The target is the bacterial large ribosomal subunit protein uL23.

Target sequence: MKKTVFEIIRRPIVTEKSNYLSSYHNQYVFEVDKRATKTAIREAIETIFDVKVDRVNTMLVPAKQSRNLRNRQMRTRSSAYKKAIVTLAEGERIPIFEGVE

Starting minibinder sequence: SYEYLMRQIEMLARLARFVLRMFGPLFSDEDVARLVAFLVRRFLERMKREGGITKGEAELAARRVLEEARKRKPESFVRLLERELEKVLAEQ

The predicted pose of the binder on its target:
Amino acid sequence: MKKTVFEIIRRPIVTEKSNYLSSYHNQYVFEVDKRATKTAIREAIETIFDVKVDRVNTMLVPAKQSRNLRNRQMRTRSSAYKKAIVTLAEGERIPIFEGVE
Amino acid sequence: SYEYLMRQIEMLARLARFVLRMFGPLFSDEDVARLVAFLVRRFLERMKREGGITKGEAELAARRVLEEARKRKPESFVRLLERELEKVLAEQ
């Protein structure tokens, strides 16, 4: 069996922008495995939430690093990760993101 | 078959564990418990369509999900989830 849904979808991304996307555009944002394909992400979301996915867009979010000039060490402030924006088919929703019962 | 059902229940438990880890820190306990109960409801509906599931088997699935919750959440959450699962099981 290929990678499981648990190895593909890591966590939802919850920000003001992602809340706007879920409220008004039926789009949901997740952190996913860096090596996950769009097809694998679609299948994982459809399995977890029992919904149909219209589209998946991915992007790599680079790690943040800051230079400490006093000691010349580089510190990674956040790791690089892959972000997926999942658009559900019309009429499909994931209620937990909307805060509705 | 019984062996197929047990594998499906284990997959449900793994899904519940994943959802508790993924959604637990970000949403209220009530919302997360309702989401986990929703997953169990959809599982039972699918099993009924695929060949049926007895009340005892449905209770086993719910118990397995509660075991995962006990490993990761305080008793207050487990009680919330129990109440939601009792509603799901009453529909069976």
């Amino acid at each position: 069996m290929k990678k499981t849904v648990f190895e593909i979808i890591r966590r939802p991304i919850v920000t003001e922008k992602s809340n706007y996307l879920s409220s008004y555009h039926n789009q949901y944002v997740f952190e996913v495995d860096k090596r996950a394909t769009k097809t694998a992400i679609r299948e994982a979301i459809e399995t977890i939430f029992d919904v149909k996915v219209d589209r998946v867009n991915t992007m790599l979010v680079p790690a943040k690093q800051s230079r400490n000039l006093r000691n010349r060490q580089m510190r990674t402030r956040s790791s690089a990760y892959k972000k997926a924006i999942v658009t559900l088919a019309e009429g499909e929703r994931i209620p937990i993101f909307e805060g509705v019962e | 078959s019984y062996e197929y059902l047990m594998r499906q229940i284990e997959m449900l438990a793994r899904l519940a564990r994943f959802v508790l880890r993924m959604f637990g820190p970000l949403f209220s306990d009530e919302d997360v418990a309702r989401l986990v109960a929703f997953l169990v409801r959809r599982f039972l509906e699918r099993m009924k369509r695929e060949g049926g599931i007895t009340k005892g088997e449905a209770e086993l699935a719910a118990r397995r999900v509660l075991e995962e919750a006990r490993k990761r959440k305080p008793e207050s959450f487990v009680r919330l989830l129990e109440r939601e699962l009792e509603k799901v099981l009453a529909e069976q």

All structures and binding effects described here come from computation, not from measurement.

## Design 1: F18L and R34H

Combining F18L in the binder's first helix with R34H in its second gives a design that underperforms the starting sequence in silico. One mutation removes an aromatic ring and the other most of a positive charge. Neither sequence docks reliably, so contacts cannot explain the drop, and the start remains the parent sequence.

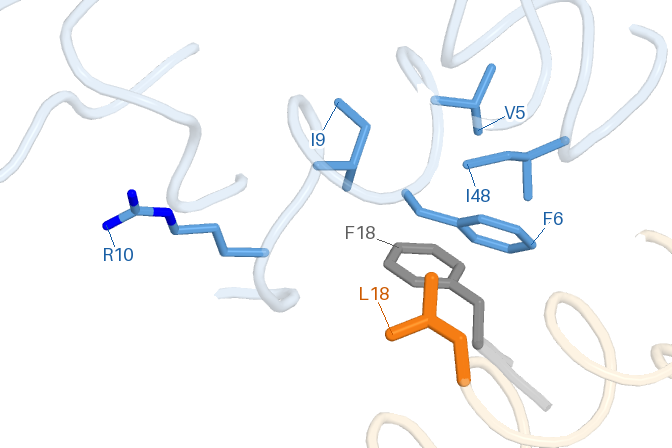
F18L is shown with the old side chain in gray, the new one in orange, and target residues V5, F6, I9, R10 and I48 in blue. Throughout, dashed lines are the polar contacts of just the one model drawn; the text goes by what most predictions agree on, which may be fewer bonds.

## Design 2: F23N and F27V

With F23N in helix 1 and F27V in the following loop, the binder underperforms in silico. Two large aromatic side chains give way to a polar amide and a small branched group. Less hydrophobic surface may be the cause, but there is no trustworthy pose to confirm it. Both mutations are dropped.

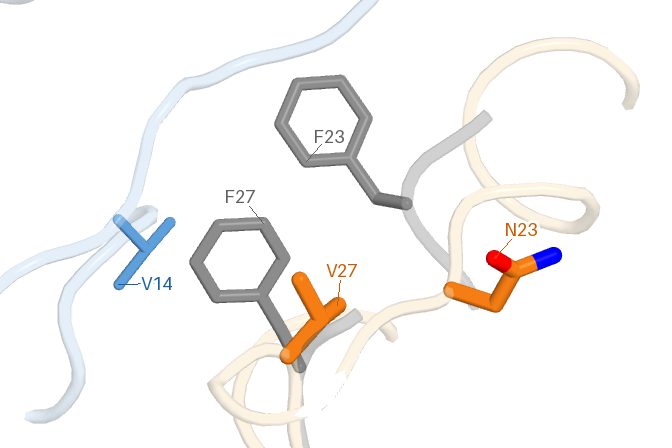
F23N and F27V appear with target V14, the old binder overlaid on the new pose.

## Design 3: R14E and D31Q

R14E and D31Q together outperform the parent sequence in silico. The binder now has a credible pose, in which E14 on helix 1 rests against target F6 and Q31 on helix 2 grazes target I96, G99 and V100. Either mutation could be responsible, and both enter the parent sequence.

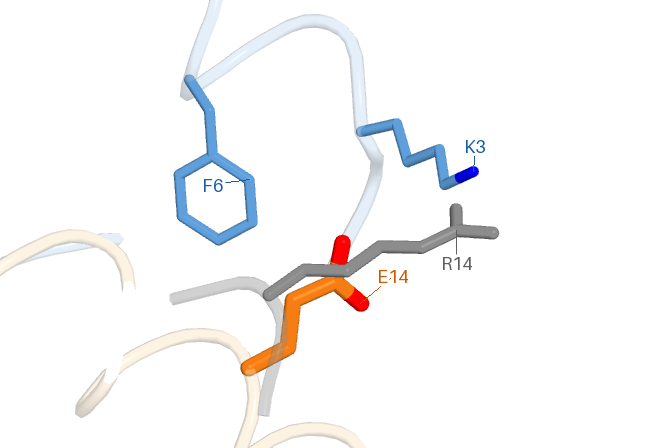
R14E is shown with target K3 and F6.

## Design 4: M11Y

M11Y, in helix 1, matches the parent sequence in silico. The methionine lies against target M1, whereas the tyrosine meets target F6 and T47. The ring seems to trade one contact for others of similar worth, so M11 stays.

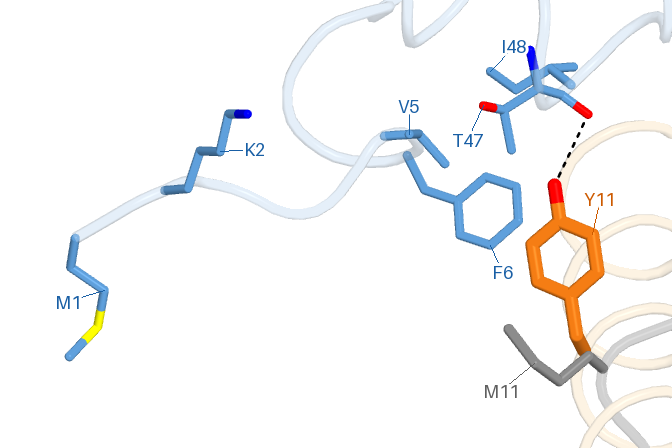
M11Y is drawn with target M1, K2, V5, F6, T47 and I48.

## Design 5: F27Y and F38W

The pair F27Y and F38W makes little difference in silico. In the binder's loop, F27 touches target V14, I96 and F97, while Y27 keeps only I96. On helix 2, W38 meets target P95 as F38 does, and binder L39 loses touch with target F49. These aromatic swaps appear tolerable, but neither is kept.

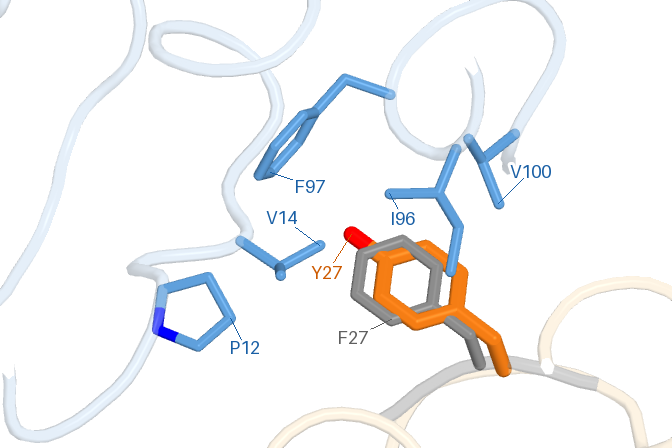
F27Y is shown with target P12, V14, I96, F97 and V100.

## Design 6: L15K

The single helix 1 mutation L15K outperforms the parent sequence by a wide margin in silico. The leucine contacts target M1, F6 and I48. The lysine lies along target F6, T47 and I48, donates a hydrogen bond to the T47 backbone and forms a salt bridge with D50. It probably suits this spot because its carbon chain can cover hydrophobic surface while its charged tip reaches polar partners.

Elsewhere, binder L35, F38 and R46 gain contacts with target F49, V51 and D50, respectively. Binder M11 leaves target M1, and binder R42 gives up its own salt bridge to D50. L15K is carried forward.

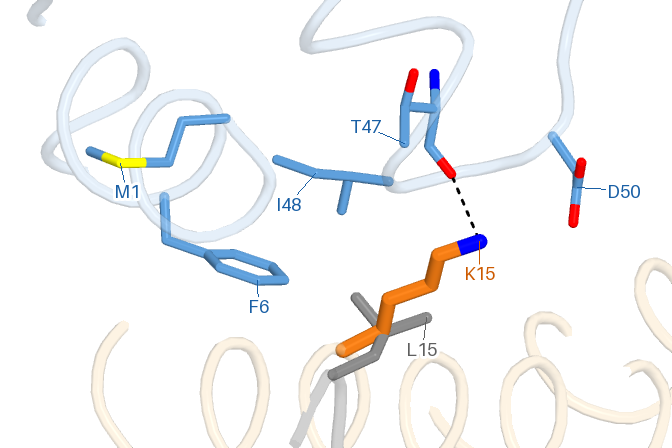
L15K appears with target M1, F6, T47, I48 and D50.

## Design 7: F23Y and R42H

A design carrying F23Y and R42H severely underperforms in silico. Binder Y23 keeps the phenylalanine's contacts with target P12, F49 and I96, but brings a hydroxyl into a nonpolar patch. On helix 2, H42 still touches target D50 and hydrogen bonds to its backbone, yet lacks the arginine's salt bridge to target E92. Binder R46 also stops resting against D50. Burying the hydroxyl or losing the charge pair could each be costly, and both mutations are discarded.

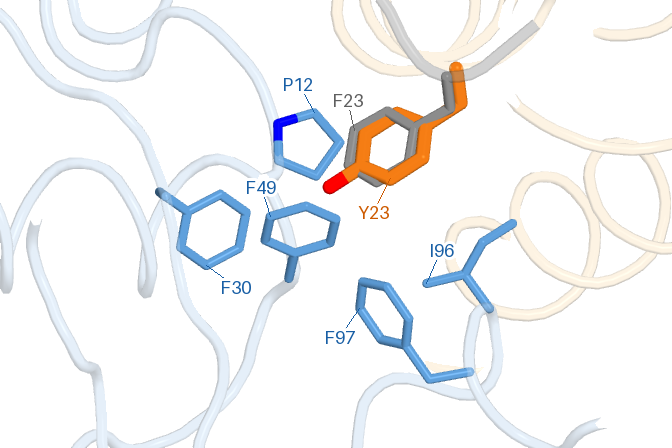
F23Y is drawn with target P12, F30, F49, I96 and F97.

## Design 8: E14R and M22A

Two helix 1 mutations, E14R and M22A, yield a design that outperforms the parent sequence in silico. The restored R14 leans on target F6, as the glutamate does. M22 lies against target R10, whereas the small A22 only brushes R10, R11 and P12, and binder R46 loses its packing against target D50.

These contacts do not explain the gain or assign it to either mutation. Both join the parent sequence.

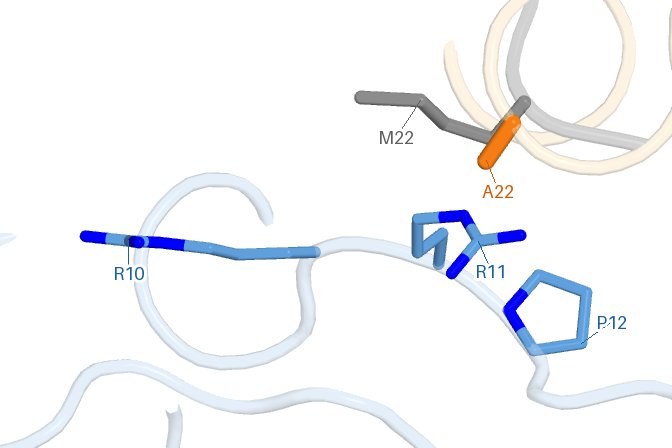
M22A is shown with target R10, R11 and P12.

## Design 9: R14N and R34K

R14N with R34K performs on a par with the parent sequence in silico. The asparagine preserves the contact with target F6, suggesting that it needs no particular charge. Binder position 34 has no stable target partner with either side chain. Although binder A22 settles against target R11, the parent sequence is unchanged.

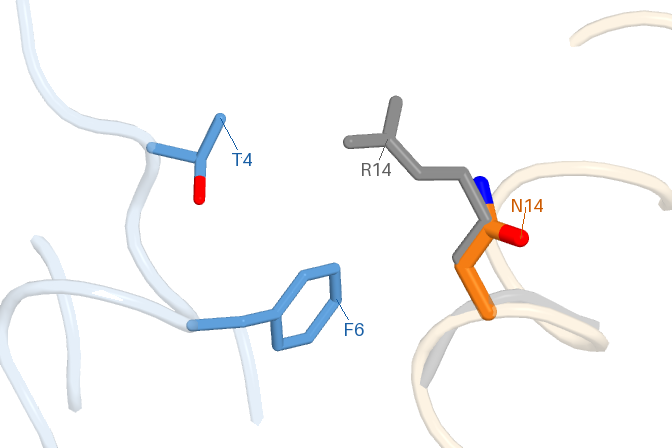
R14N appears with target T4 and F6.

## Design 10: F43K

In silico, the helix 2 mutation F43K is roughly neutral. Both side chains only skim target D50, and binder L35 picks up a contact with target P95. The lysine forms no salt bridge, a reminder that opposite charges need suitable geometry as well as proximity. F43 is retained.

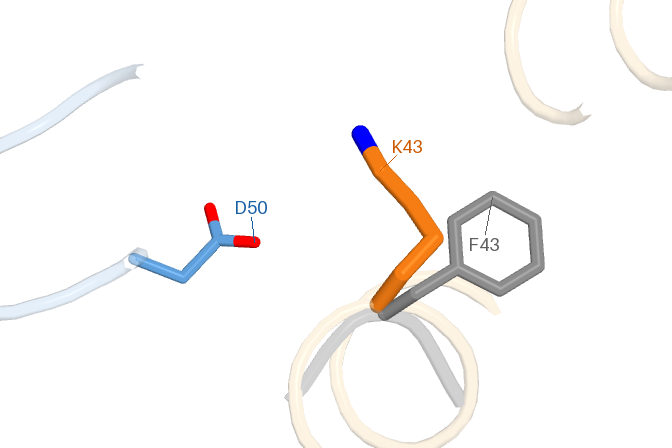
F43K is drawn with target D50.

## Design 11: F23L and F27I

Introducing F23L and F27I makes the binder underperform heavily in silico. Binder F23 contacts target P12, F49 and I96, but the leucine reaches only P12. Binder F27 covers target P12, V14, I96 and F97, while the isoleucine merely grazes V14 and I96. Binder L35 gains a contact with target P95.

Both replacements are hydrophobic, so the loss probably reflects size and shape: the flat rings span a surface that smaller, branched groups cannot. The parent sequence keeps both phenylalanines.

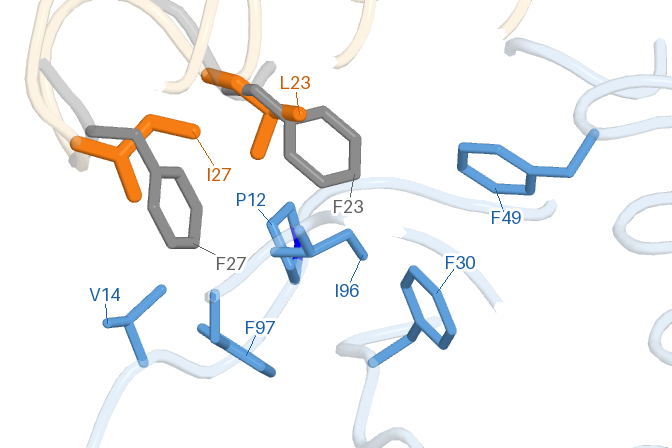
F23L and F27I are shown with target P12, V14, F30, F49, I96 and F97.

## Design 12: A22Y and L26F

A22Y and L26F, both in helix 1, together underperform the parent sequence in silico. Despite its bulk, Y22 touches target R10, R11 and P12 as lightly as the alanine does. F26 adds target R11 to the leucine's contacts with P12 and V14, and binder F23 gains target F30. The added contacts leave the decline unexplained, and neither mutation is adopted.

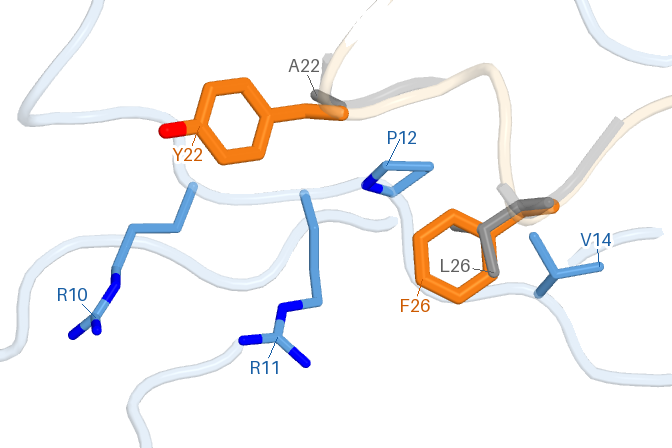
L26F and A22Y appear with target R10, R11, P12 and V14.

## Design 13: M11Q and R14Q

The binder holds level in silico with M11Q and R14Q. Q11 loses the contact that M11 now makes with target F6, while Q14 continues to touch that ring. The methionine therefore seems to contribute little, though the parent sequence stays as it is.

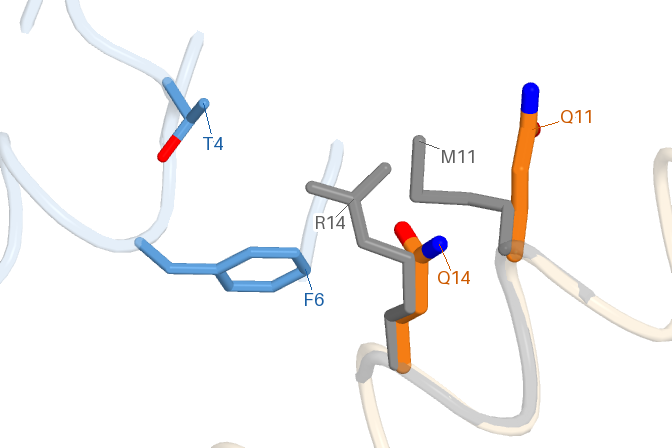
R14Q and M11Q are drawn with target T4 and F6.

## Design 14: R34K and R46I

Pairing R34K with R46I on helix 2 brings no clear change in silico. Position 34 still lacks a lasting target contact. I46 replaces the arginine's salt bridge to target D50 with simple packing, and binder R42 loses its salt bridge to target E92.

Those charge pairs thus appear dispensable, which suggests that losing the E92 bridge does not by itself account for design 7. Neither mutation is carried forward.

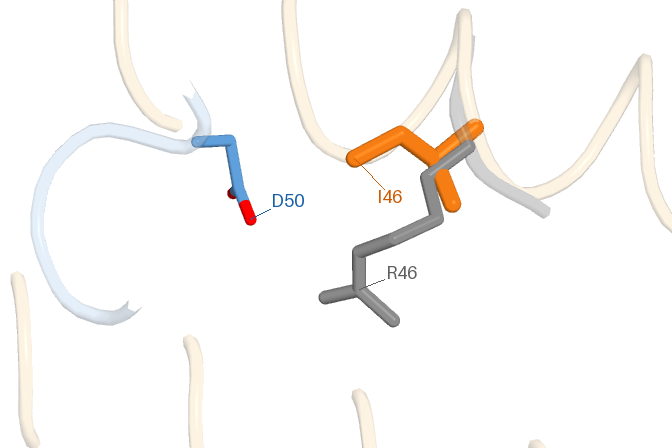
R46I is shown with target D50.

## Design 15: F18E and L26E

With F18E and L26E, the design greatly underperforms the parent sequence in silico. Binder F18 spans target F6, I9 and I48, whereas E18 keeps only F6. E26 gives up the leucine's contacts with target P12 and V14 and just brushes R11. Binder M11 and R14 also lose target F6, and binder K15 loses its salt bridge to target D50.

Carboxylates are costly to bury against nonpolar surface, and the wider losses suggest that they unseat part of helix 1. Both are rejected.

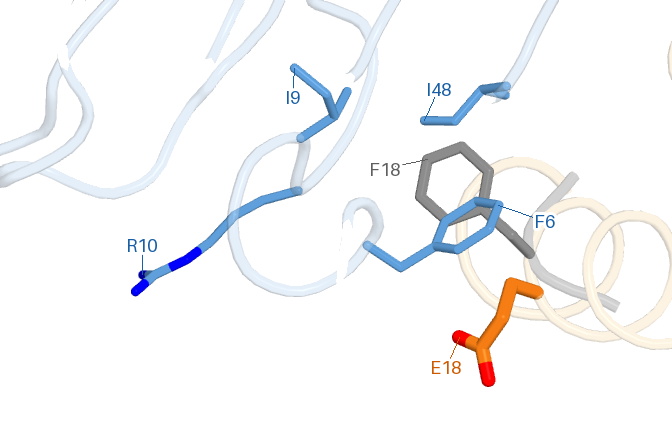
F18E appears with target F6, I9, R10 and I48.

## Design 16: Q31E

Q31E neither outperforms nor underperforms the parent sequence in silico. Glutamine and glutamate have nearly the same shape and both lie against target I96, so charge seems to matter little at this helix 2 position. Q31 stays.

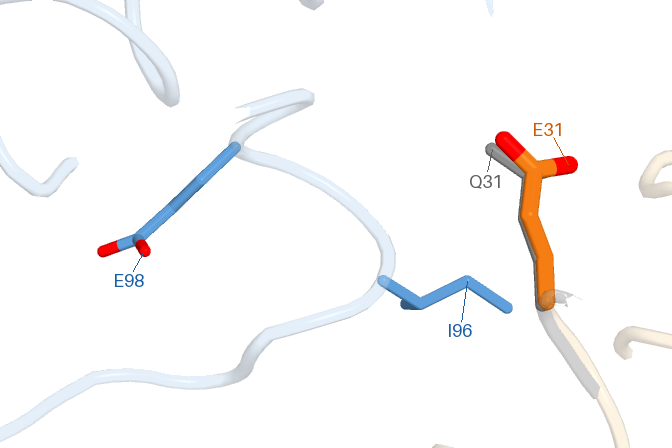
Q31E is drawn with target I96 and E98.

## Design 17: Q31E and K73Q

Q31E combined with K73Q is comparable to the parent sequence in silico. E31 again preserves the contact with target I96. Position 73, in a binder loop, has no consistent target contact as lysine or glutamine, which fits the neutral result. Neither mutation is kept.

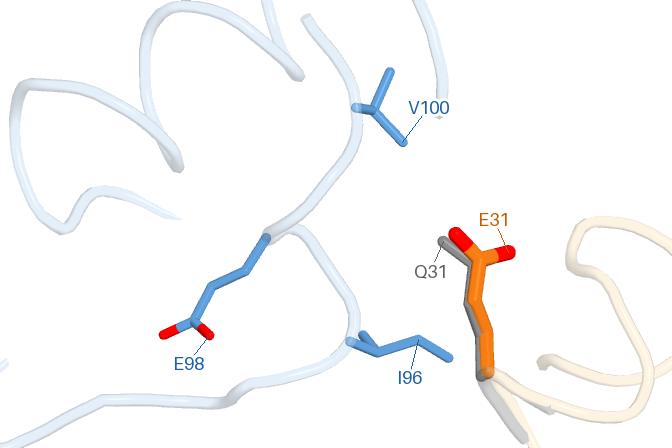
Q31E is shown with target I96, E98 and V100.

## The best design

Design 8 is the best overall. It far outperforms the starting sequence in silico and has a confidently predicted interface. Because position 14 returns to arginine, its net mutations are L15K, M22A and D31Q.

Final sequence: SYEYLMRQIEMLARKARFVLRAFGPLFSDEQVARLVAFLVRRFLERMKREGGITKGEAELAARRVLEEARKRKPESFVRLLERELEKVLAEQ

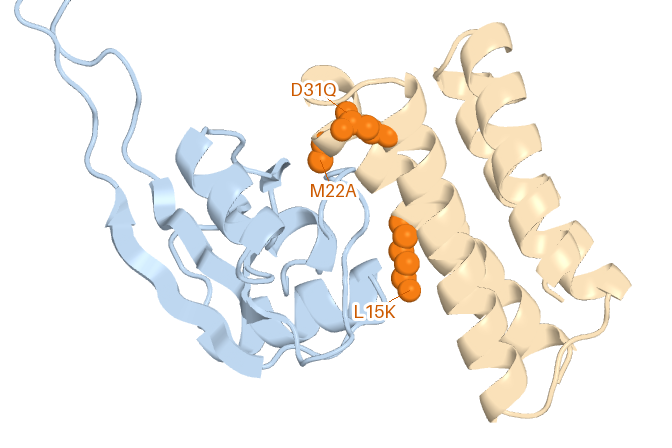
The final complex shows the target in pale blue and the binder in pale orange, with side chains that differ from the start as orange spheres.

## What uL23 wants from a binder

The predictions favor a broad hydrophobic face built around phenylalanines. Binder F18 covers target F6, I9 and I48, while binder F23 and F27, helped by L26, cover the patch formed by target P12, V14, F49, I96 and F97. From helix 2, Q31, L35, F38 and L39 add packing around target F49, P95 and I96.

Next to that face, the predictions strongly favor lysine over leucine at binder position 15, where it combines packing with polar bonds to target T47 and D50. Binder R42 and R46 also engage D50, although their salt bridges seem less important. Alanine serves well at position 22, and positions 11, 14, 34, 43 and 46 tolerate the substitutions tested in the neutral designs. Position 31 accepts glutamine or glutamate.

The predictions disfavor shrinking both rings at 23 and 27, placing acids at 18 and 26, enlarging 22 and 26 to aromatics, and combining Y23 with H42. Each warning applies to a pair of mutations. Together they suggest keeping the center of the interface nonpolar and closely fitted, with charge placed where it can reach a polar partner.